Mutating a minibinder against a Lachnospiraceae Ryr domain

The target was a ryanodine receptor Ryr domain-containing protein from Lachnospiraceae.

Target sequence: MVEKETEKLSDNMWKDLEQIAENVHNAWAQERLRQGWRYGSIYDRTDKTHPSLIPYGDLTELEKQVDRETALQVIRSLIRLGYRIEKE

Starting binder: GKLPSKEEIEKILFEALKEQYNFSEEEEKKVKEFIEDFVENYVLKRMEKKAEKLGGEEPDYDLSKFAVFLKRVIEILRQ

Predicted structure:
């Protein structure tokens, strides 16, 4: 009996979006660290401190959801421009 | 206000990509099309919502992170 693929793809989609969000956050953080930024509880451009310079897993759920939504919107923009996105 | 315009955001994102990529004329056109769509349909609304919160000096944070997302798109498109 063939399982319903739609529910499986939805769950996998959110897991994939989370992985994208984590990869992007960590890449952003590494570049900021390379540029001399460090963690600080308050954003400060002069002192180069940023409260999100922590591992993705330590971000608040609100912050993680922003990154997940951004990943989703990137995919939507690709689709609107005519790209086809498929997963094996 | 303090929020950059659509055109300013598009320029900032494109310039951030040019720091890492040397685009052909055809690639530049496609990348700009993507940036325009992404900014119009998502980034502007996101930045307006964030600016309404207390301490709204985080436009630089959002834009630098959007640039990282865009770099991933370019890597995919070049494969």
């Amino acid at each position: 009996m063939v399982e319903k693929e739609t529910e499986k793809l939805s769950d996998n989609m959110w897991k994939d979006l989370e992985q994208i969000a984590e990869n992007v956050h960590n890449a952003w953080a590494q570049e900021r660290l390379r540029q001399g930024w460090r963690y600080g509880s308050i954003y400060d451009r002069t002192d180069k401190t940023h409260p999100s310079l922590i591992p993705y897993g330590d971000l608040t759920e609100l912050e993680k959801q922003v990154d997940r939504e951004t990943a989703l919107q990137v995919i939507r923009s690709l689709i609107r421009l005519g790209y086809r996105i498929e997963k094996e | 206000g303090k929020l950059p315009s659509k055109e300013e955001i598009e320029k900032i994102l494109f310039e951030a990509l040019k720091e890492q990529y040397n685009f052909s004329e055809e690639e530049e056109k496609k990348v700009k099309e993507f940036i325009e769509d992404f900014v119009e349909n998502y980034v502007l609304k996101r930045m307006e919502k964030k600016a309404e919160k207390l301490g709204g000096e985080e436009p630089d944070y959002d834009l630098s992170k959007f640039a990282v997302f865009l770099k991933r798109v370019i890597e995919i498109l070049r494969q």

All structures here were modeled, and every binding effect is a prediction drawn from them rather than a measurement.

The first candidate combined Tyr42Val and Phe69Leu in the binder. Tyr42 had hydrogen-bonded to the target's Thr70 and touched Gln73, while Phe69 lay among the target's Val24, Asp67, Thr70, Ala71 and Val74. With both mutations made, the binder was predicted to grip far more loosely than the starting design. No reliable placement emerged, perhaps because two smaller side chains left too much space unfilled.

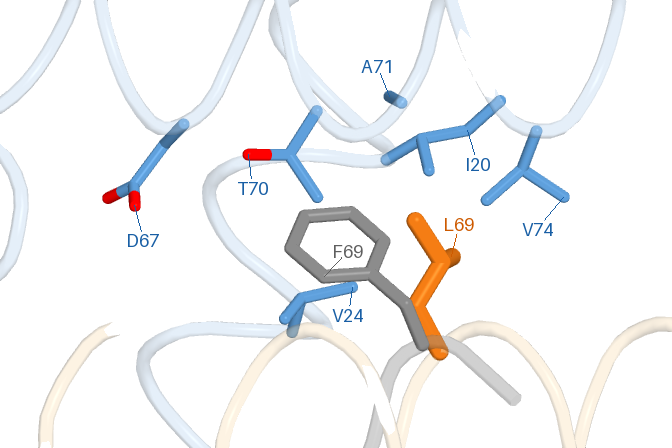
Phe69Leu near the target's Val24, Thr70 and Val74, with the old side chain gray, the new one orange and target residues blue. Throughout, dashed lines are the polar contacts of just the one model drawn; only those that persist from model to model count as bonds in the text.

Next came Phe38Asp with Phe69Tyr. Phe38, in the binder's second helix, had rested against the target's Gln73 and Val74, and Phe69, in the fourth, against the patch around Val24. The prediction was a large regression from the starting design. The binding arrangement was uncertain, and either a carboxylate or a hydroxyl could have been costly to bury.

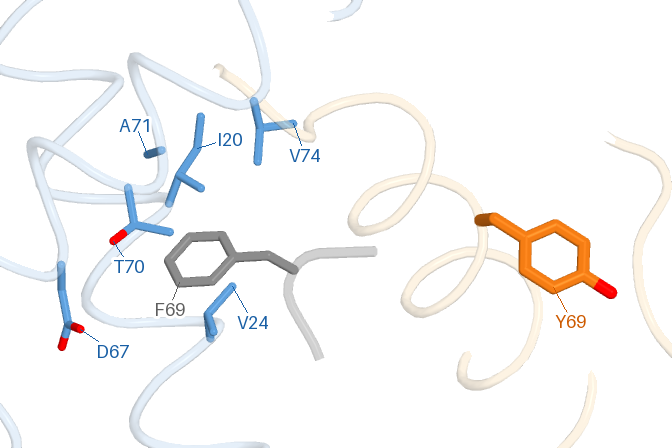
Phe69Tyr, overlaid on the earlier pose, near the target's Val24, Ala71 and Val74.

Lys30His and Glu57Asp changed a helix residue that grazed the target's Tyr83 and a loop residue with no lasting contact. Judged against the starting design, the predicted hold was looser. Neither new residue engaged the target. The binder's Val73 reached the target's Leu78 while Phe69 lost the target's Val74, shifts that did not clearly explain the result.

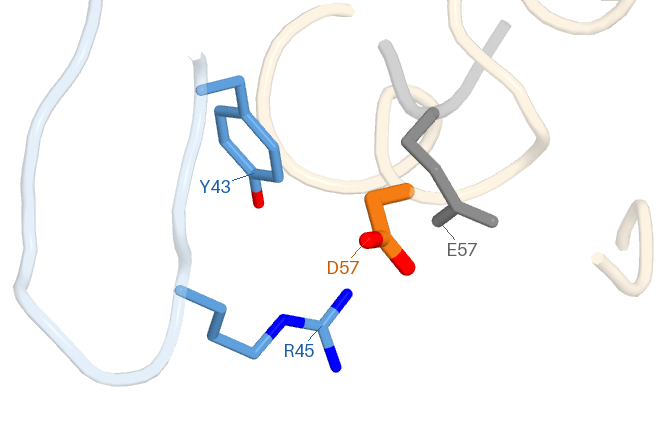
Glu57Asp with the target's Tyr43 and Arg45.

Lys65Tyr replaced a fourth-helix lysine that lay along the target's Trp28, hydrogen-bonded to His25 and formed a salt bridge with Asp67. Once it was made, the binder was expected to grip much more loosely than the starting design. The model found no dependable pose. Tyrosine probably could not substitute for a flexible chain ending in a positive charge.

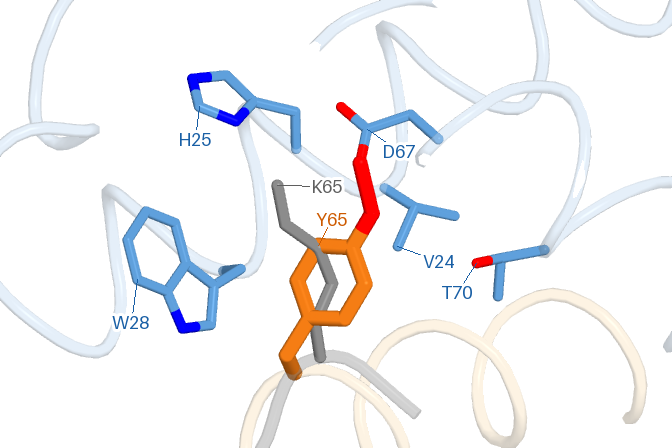
Lys65Tyr near the target's His25, Trp28 and Asp67.

Val68Ala trimmed a residue in the same helix that sat against the target's Val24 and Trp28. The prediction was an improvement on the starting design, making this the best design so far. Ala68 only brushed those residues, but the binder's Tyr42, Asp62 and Arg72 gained contacts with the target's Glu69, Tyr43 and Val24, respectively. A smaller side chain may have let the helix settle more comfortably.

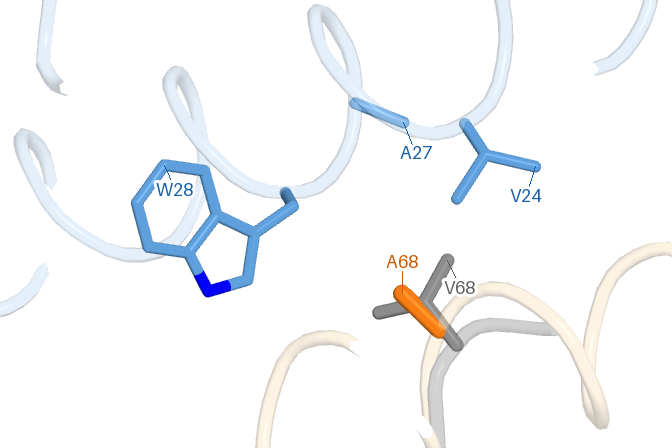
Val68Ala beside the target's Val24 and Trp28.

Ala68Trp then put a large ring system in place of that lightly touching alanine. Against the best design so far, the modeled hold was looser. Trp68 reached the target's Ala27, Trp28 and Glu31, and the binder's Leu70 and Ile76 also gained contacts. More contact was not enough, possibly because the bulk disturbed the seating of the helix.

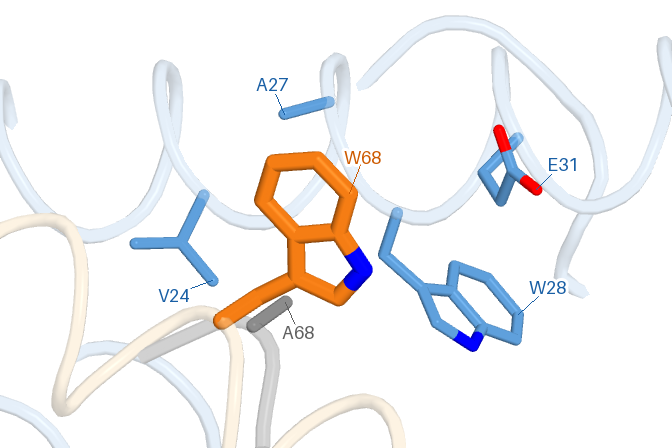
Ala68Trp near the target's Ala27, Trp28 and Glu31.

The next candidate paired Phe34Tyr with Ser64Arg. Phe34 had covered the target's Val74, Ser77, Leu78 and Leu81, and Ser64 had hydrogen-bonded to the target's Trp28 and Arg32. With these mutations, the predicted grip was far weaker than that of the best design so far. The pose was unresolved. A hydroxyl among leucines or an arginine facing another arginine could each have been responsible.

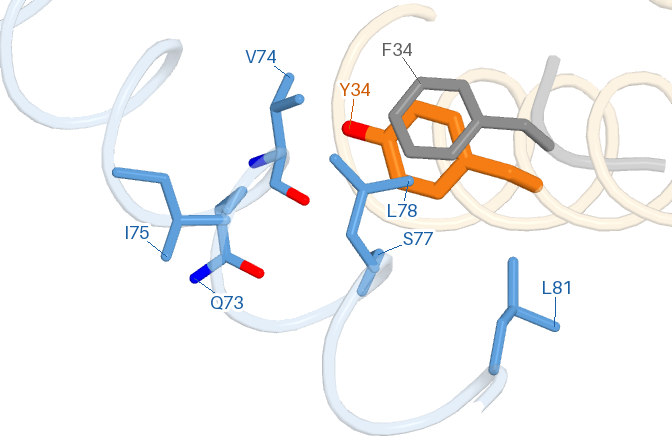
Phe34Tyr near the target's Val74, Ser77, Leu78 and Leu81.

Ser64Val changed only that hydrogen-bonding serine of the fourth helix. The computed result was a large regression from the best design so far. Val64 touched the target's Trp28 but made neither hydrogen bond, and the binder's Lys65 lost its bond to the target's His25. The serine hydroxyl apparently supported a polar network that valine could not.

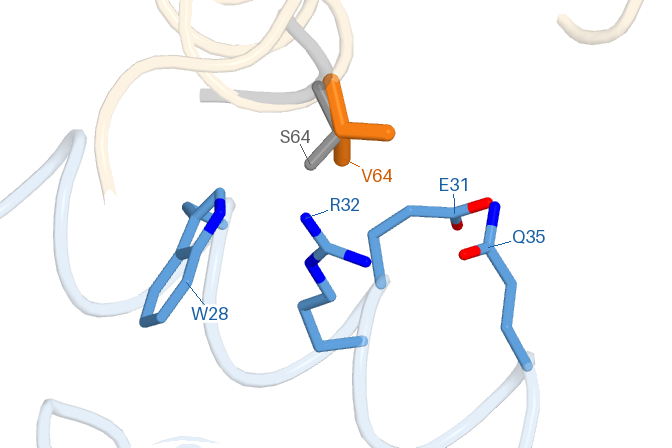
Ser64Val beside the target's Trp28 and Arg32.

Phe23Leu and Arg46Gly altered a loop residue with no persistent target contact and a third-helix residue that leaned on the target's Val66. Compared with the best design so far, the predicted hold was much looser. No trustworthy complex resulted. Glycine may have removed that contact and weakened the helix, though Phe23 might also have supported the binder's fold.

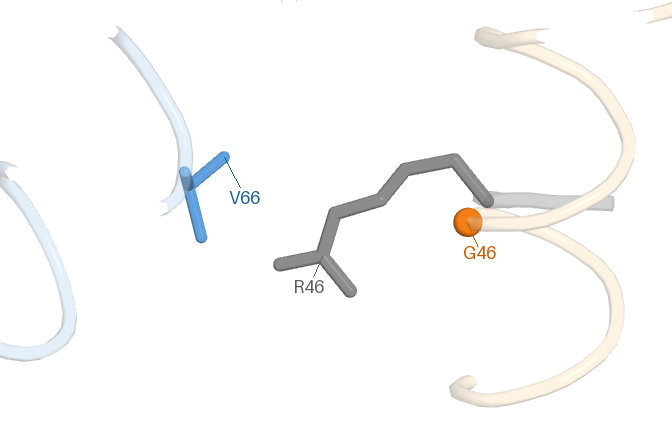
Arg46Gly, overlaid on the earlier pose, near the target's Val66.

Phe34Leu came with Lys50Arg, changing the ring over the target's Val74, Ser77, Leu78 and Leu81 and a third-helix lysine that made no regular contact. Once both were made, the binder was predicted to grip more tightly than the best design so far, and both were carried forward. Leu34 kept all those partners except Val74, while Arg50 stayed clear. The binder's Phe38 gained the target's Thr70 and a backbone hydrogen bond to Ser77, although Asp62 lost contacts. Leucine may have let the second helix fit better, but its effect was not isolated.

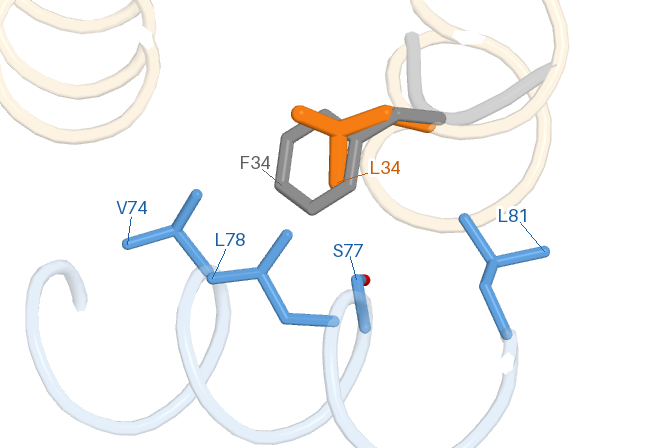
Phe34Leu near the target's Ser77, Leu78 and Leu81.

Leu34His and Ala68Gly replaced the leucine against the target's Ser77, Leu78 and Leu81 and the alanine skimming its Val24 and Trp28. The prediction was a steep regression from the best design so far. The binder could not be placed with confidence. Histidine was plausibly too polar for that patch, and glycine tends to destabilize helices.

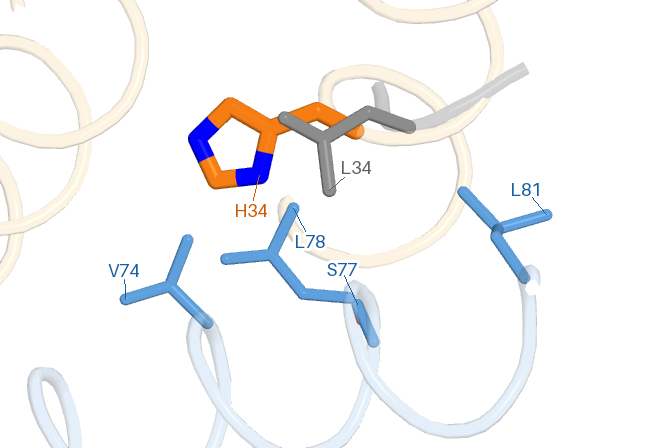
Leu34His, overlaid on the earlier pose, near the target's Leu78 and Leu81.

Glu33Ala and Glu75Lys changed two helix glutamates, the first touching the target's Leu81 and the second lacking a stable partner. Judged against the best design so far, the predicted hold was neither firmer nor looser, and neither was kept. Ala33 still touched Leu81 and Lys75 remained unengaged, suggesting that neither acidic group was essential.

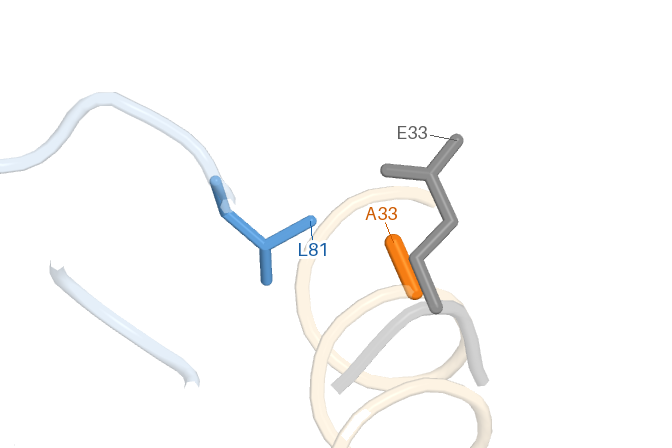
Glu33Ala beside the target's Leu81.

Asp60Tyr was combined with Phe69Val. The loop residue Asp60 then had a salt bridge to the target's Arg32 and a backbone hydrogen bond to Tyr43, while Phe69 contacted the target's Ala21, Val24, Asp67, Thr70 and Ala71. With both mutations, the binder was expected to grip far more loosely than the best design so far. Tyr60 found no partner, and Val69 reached only the target's Val24, Thr70 and Val74. Lost charge pairing and an underfilled pocket were both plausible causes.

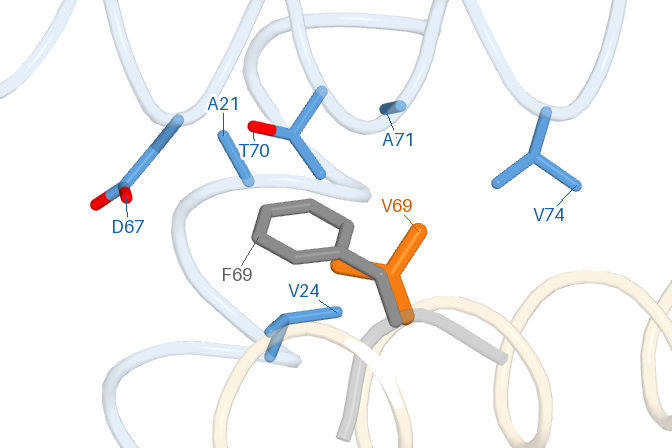
Phe69Val among the target's Ala21, Val24, Thr70 and Val74.

Tyr42Ser and Leu70Phe followed. Tyr42 had lain against the target's Glu69, Thr70 and Gln73, hydrogen-bonding to Thr70, whereas Leu70 only grazed the target's Val74. The modeled outcome was a large regression from the best design so far. No convincing pose was found. Serine probably lacked the reach of tyrosine, and Phe70 may have crowded its neighbors.

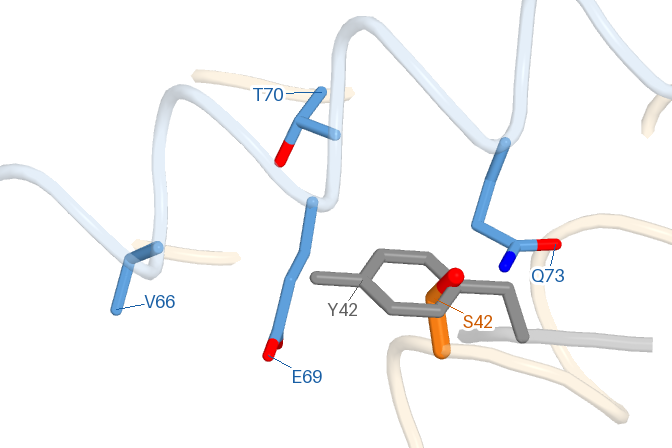
Tyr42Ser near the target's Glu69, Thr70 and Gln73.

Lys30Val and Leu34Thr changed second-helix residues that brushed the target's Tyr83 and covered its Ser77, Leu78 and Leu81, respectively. Relative to the best design so far, the predicted hold was far looser. The placement was again doubtful. Both replacements branch close to the backbone, which helices disfavor, and threonine offers less nonpolar surface than leucine.

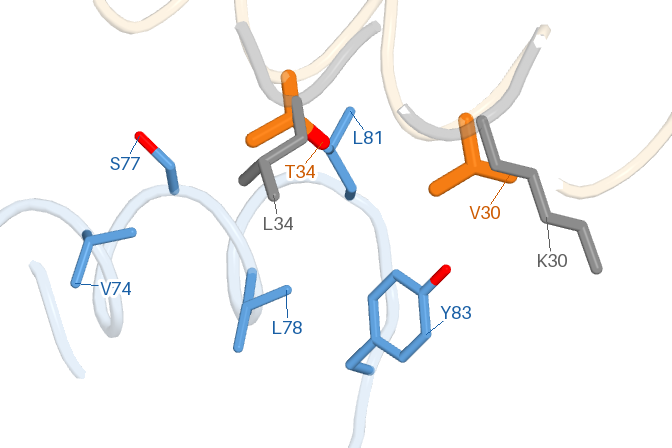
Leu34Thr and Lys30Val, overlaid on the earlier pose, near the target's Leu78, Leu81 and Tyr83.

Gly1Ser altered the binder's first residue, which had no sustained target contact. Once it was made, the binder was predicted to grip about as tightly as the best design so far, which stayed in place. Ser1 made no contact either, probably being too distant to matter.

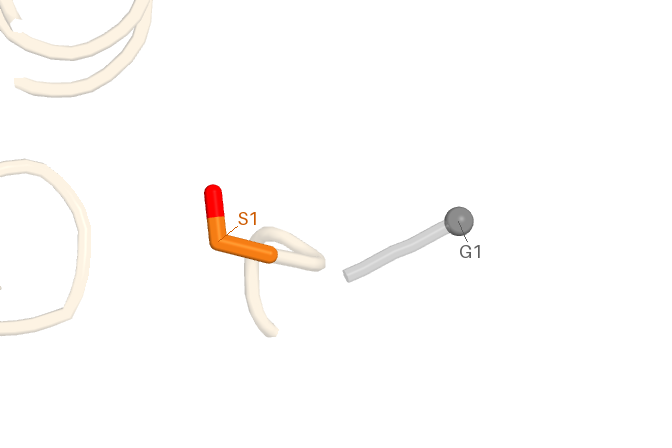
Gly1Ser, with the old binder overlaid on the new pose and no target residue close enough to draw.

Phe38Asn was paired with Asp60Trp. Phe38 had touched the target's Thr70, Gln73 and Val74, with a backbone bond to Ser77, and Asp60 had engaged the target's Arg32 and Tyr43. The prediction was a regression from the best design so far. Asn38 kept Val74 and hydrogen-bonded to Ser77, while Trp60 made no lasting contact. New salt bridges, from the binder's Arg46 and Glu58 to the target's Glu69 and Arg32, apparently did not offset the losses.

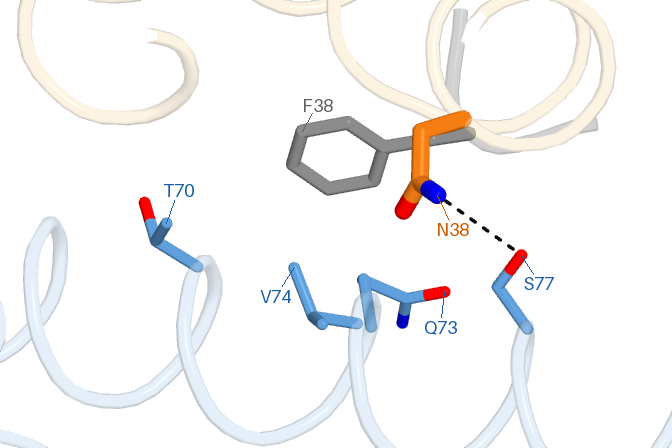
Phe38Asn near the target's Thr70, Gln73, Val74 and Ser77.

Glu33Asp and Ala68Pro changed the glutamate against the target's Leu81 and the alanine lightly touching its Val24 and Trp28. Judged against the best design so far, the computed hold was much looser. Asp33 kept Leu81, Pro68 merely grazed Val24, and the binder's Val73 and Leu77 lost the target's Leu78 and Tyr83. Proline distorting the fourth helix seemed the likelier cause, though it was not tested alone.

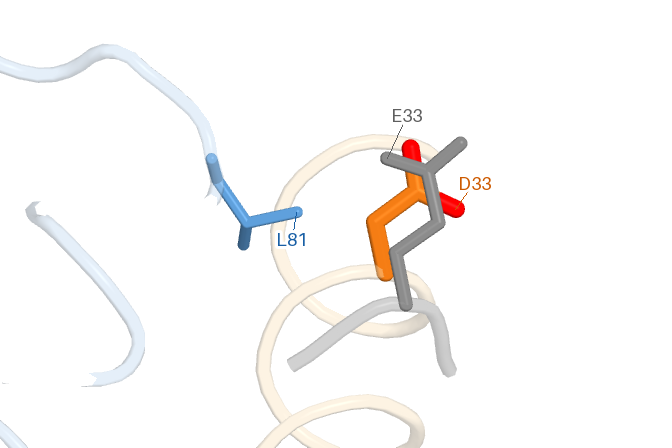
Glu33Asp beside the target's Leu81.

Pro59Ala and Arg72Ala replaced a loop proline with no regular target contact and a fourth-helix arginine resting on the target's Val24. With both made, the binder was predicted to grip more tightly than the best design so far, and both were kept. Ala59 stayed clear, Ala72 only skimmed Val24, and the binder's Ala68 now sat against the target's Trp28. Less bulk may have let the helix approach, or the loop may have relaxed.

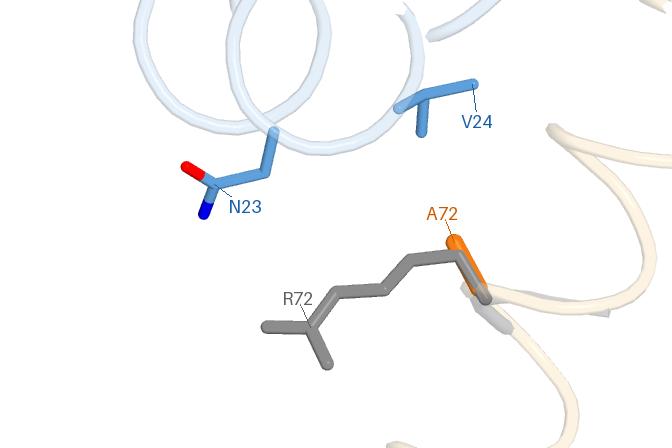
Arg72Ala near the target's Asn23 and Val24.

That candidate was the best overall, carrying Phe34Leu, Lys50Arg, Pro59Ala, Val68Ala and Arg72Ala. It was predicted to bind far better than the starting design, with a confidently modeled interface.

Final binder: GKLPSKEEIEKILFEALKEQYNFSEEEEKKVKELIEDFVENYVLKRMEKRAEKLGGEEADYDLSKFAAFLKAVIEILRQ

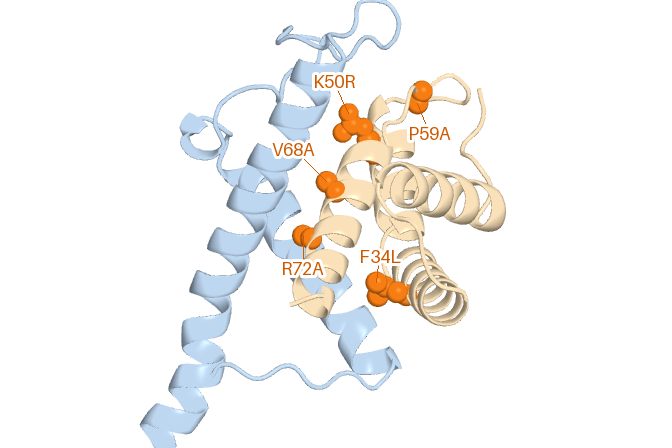
The final complex, with the target pale blue, the binder pale orange and side chains that differ from the start as orange spheres.

The predictions favored nonpolar cover for the target's helices: the binder's Leu34 against the target's Leu78 and Leu81, Phe38 against Val74, and Phe69 between Val24 and Ala71. They also favored Tyr42 reaching the target's Thr70. Replacements at 38, 42 and 69 always fared worse, as did polar ones at 34, although all came with a second mutation.

The clearest polar preferences were the binder's Ser64, bonded to the target's Trp28 and Arg32, and Lys65, paired with the target's His25 and Asp67. Aspartate at binder position 60, near the target's arginines, looked preferable to an aromatic ring, and the binder's Asp37 kept its salt bridge to the target's Arg80 without being tested. Facing the target's Val24 and Trp28, the models favored alanine at binder position 68 and possibly 72. They argued against tryptophan at 68 and, less directly, against glycine or proline in the helices that meet the target.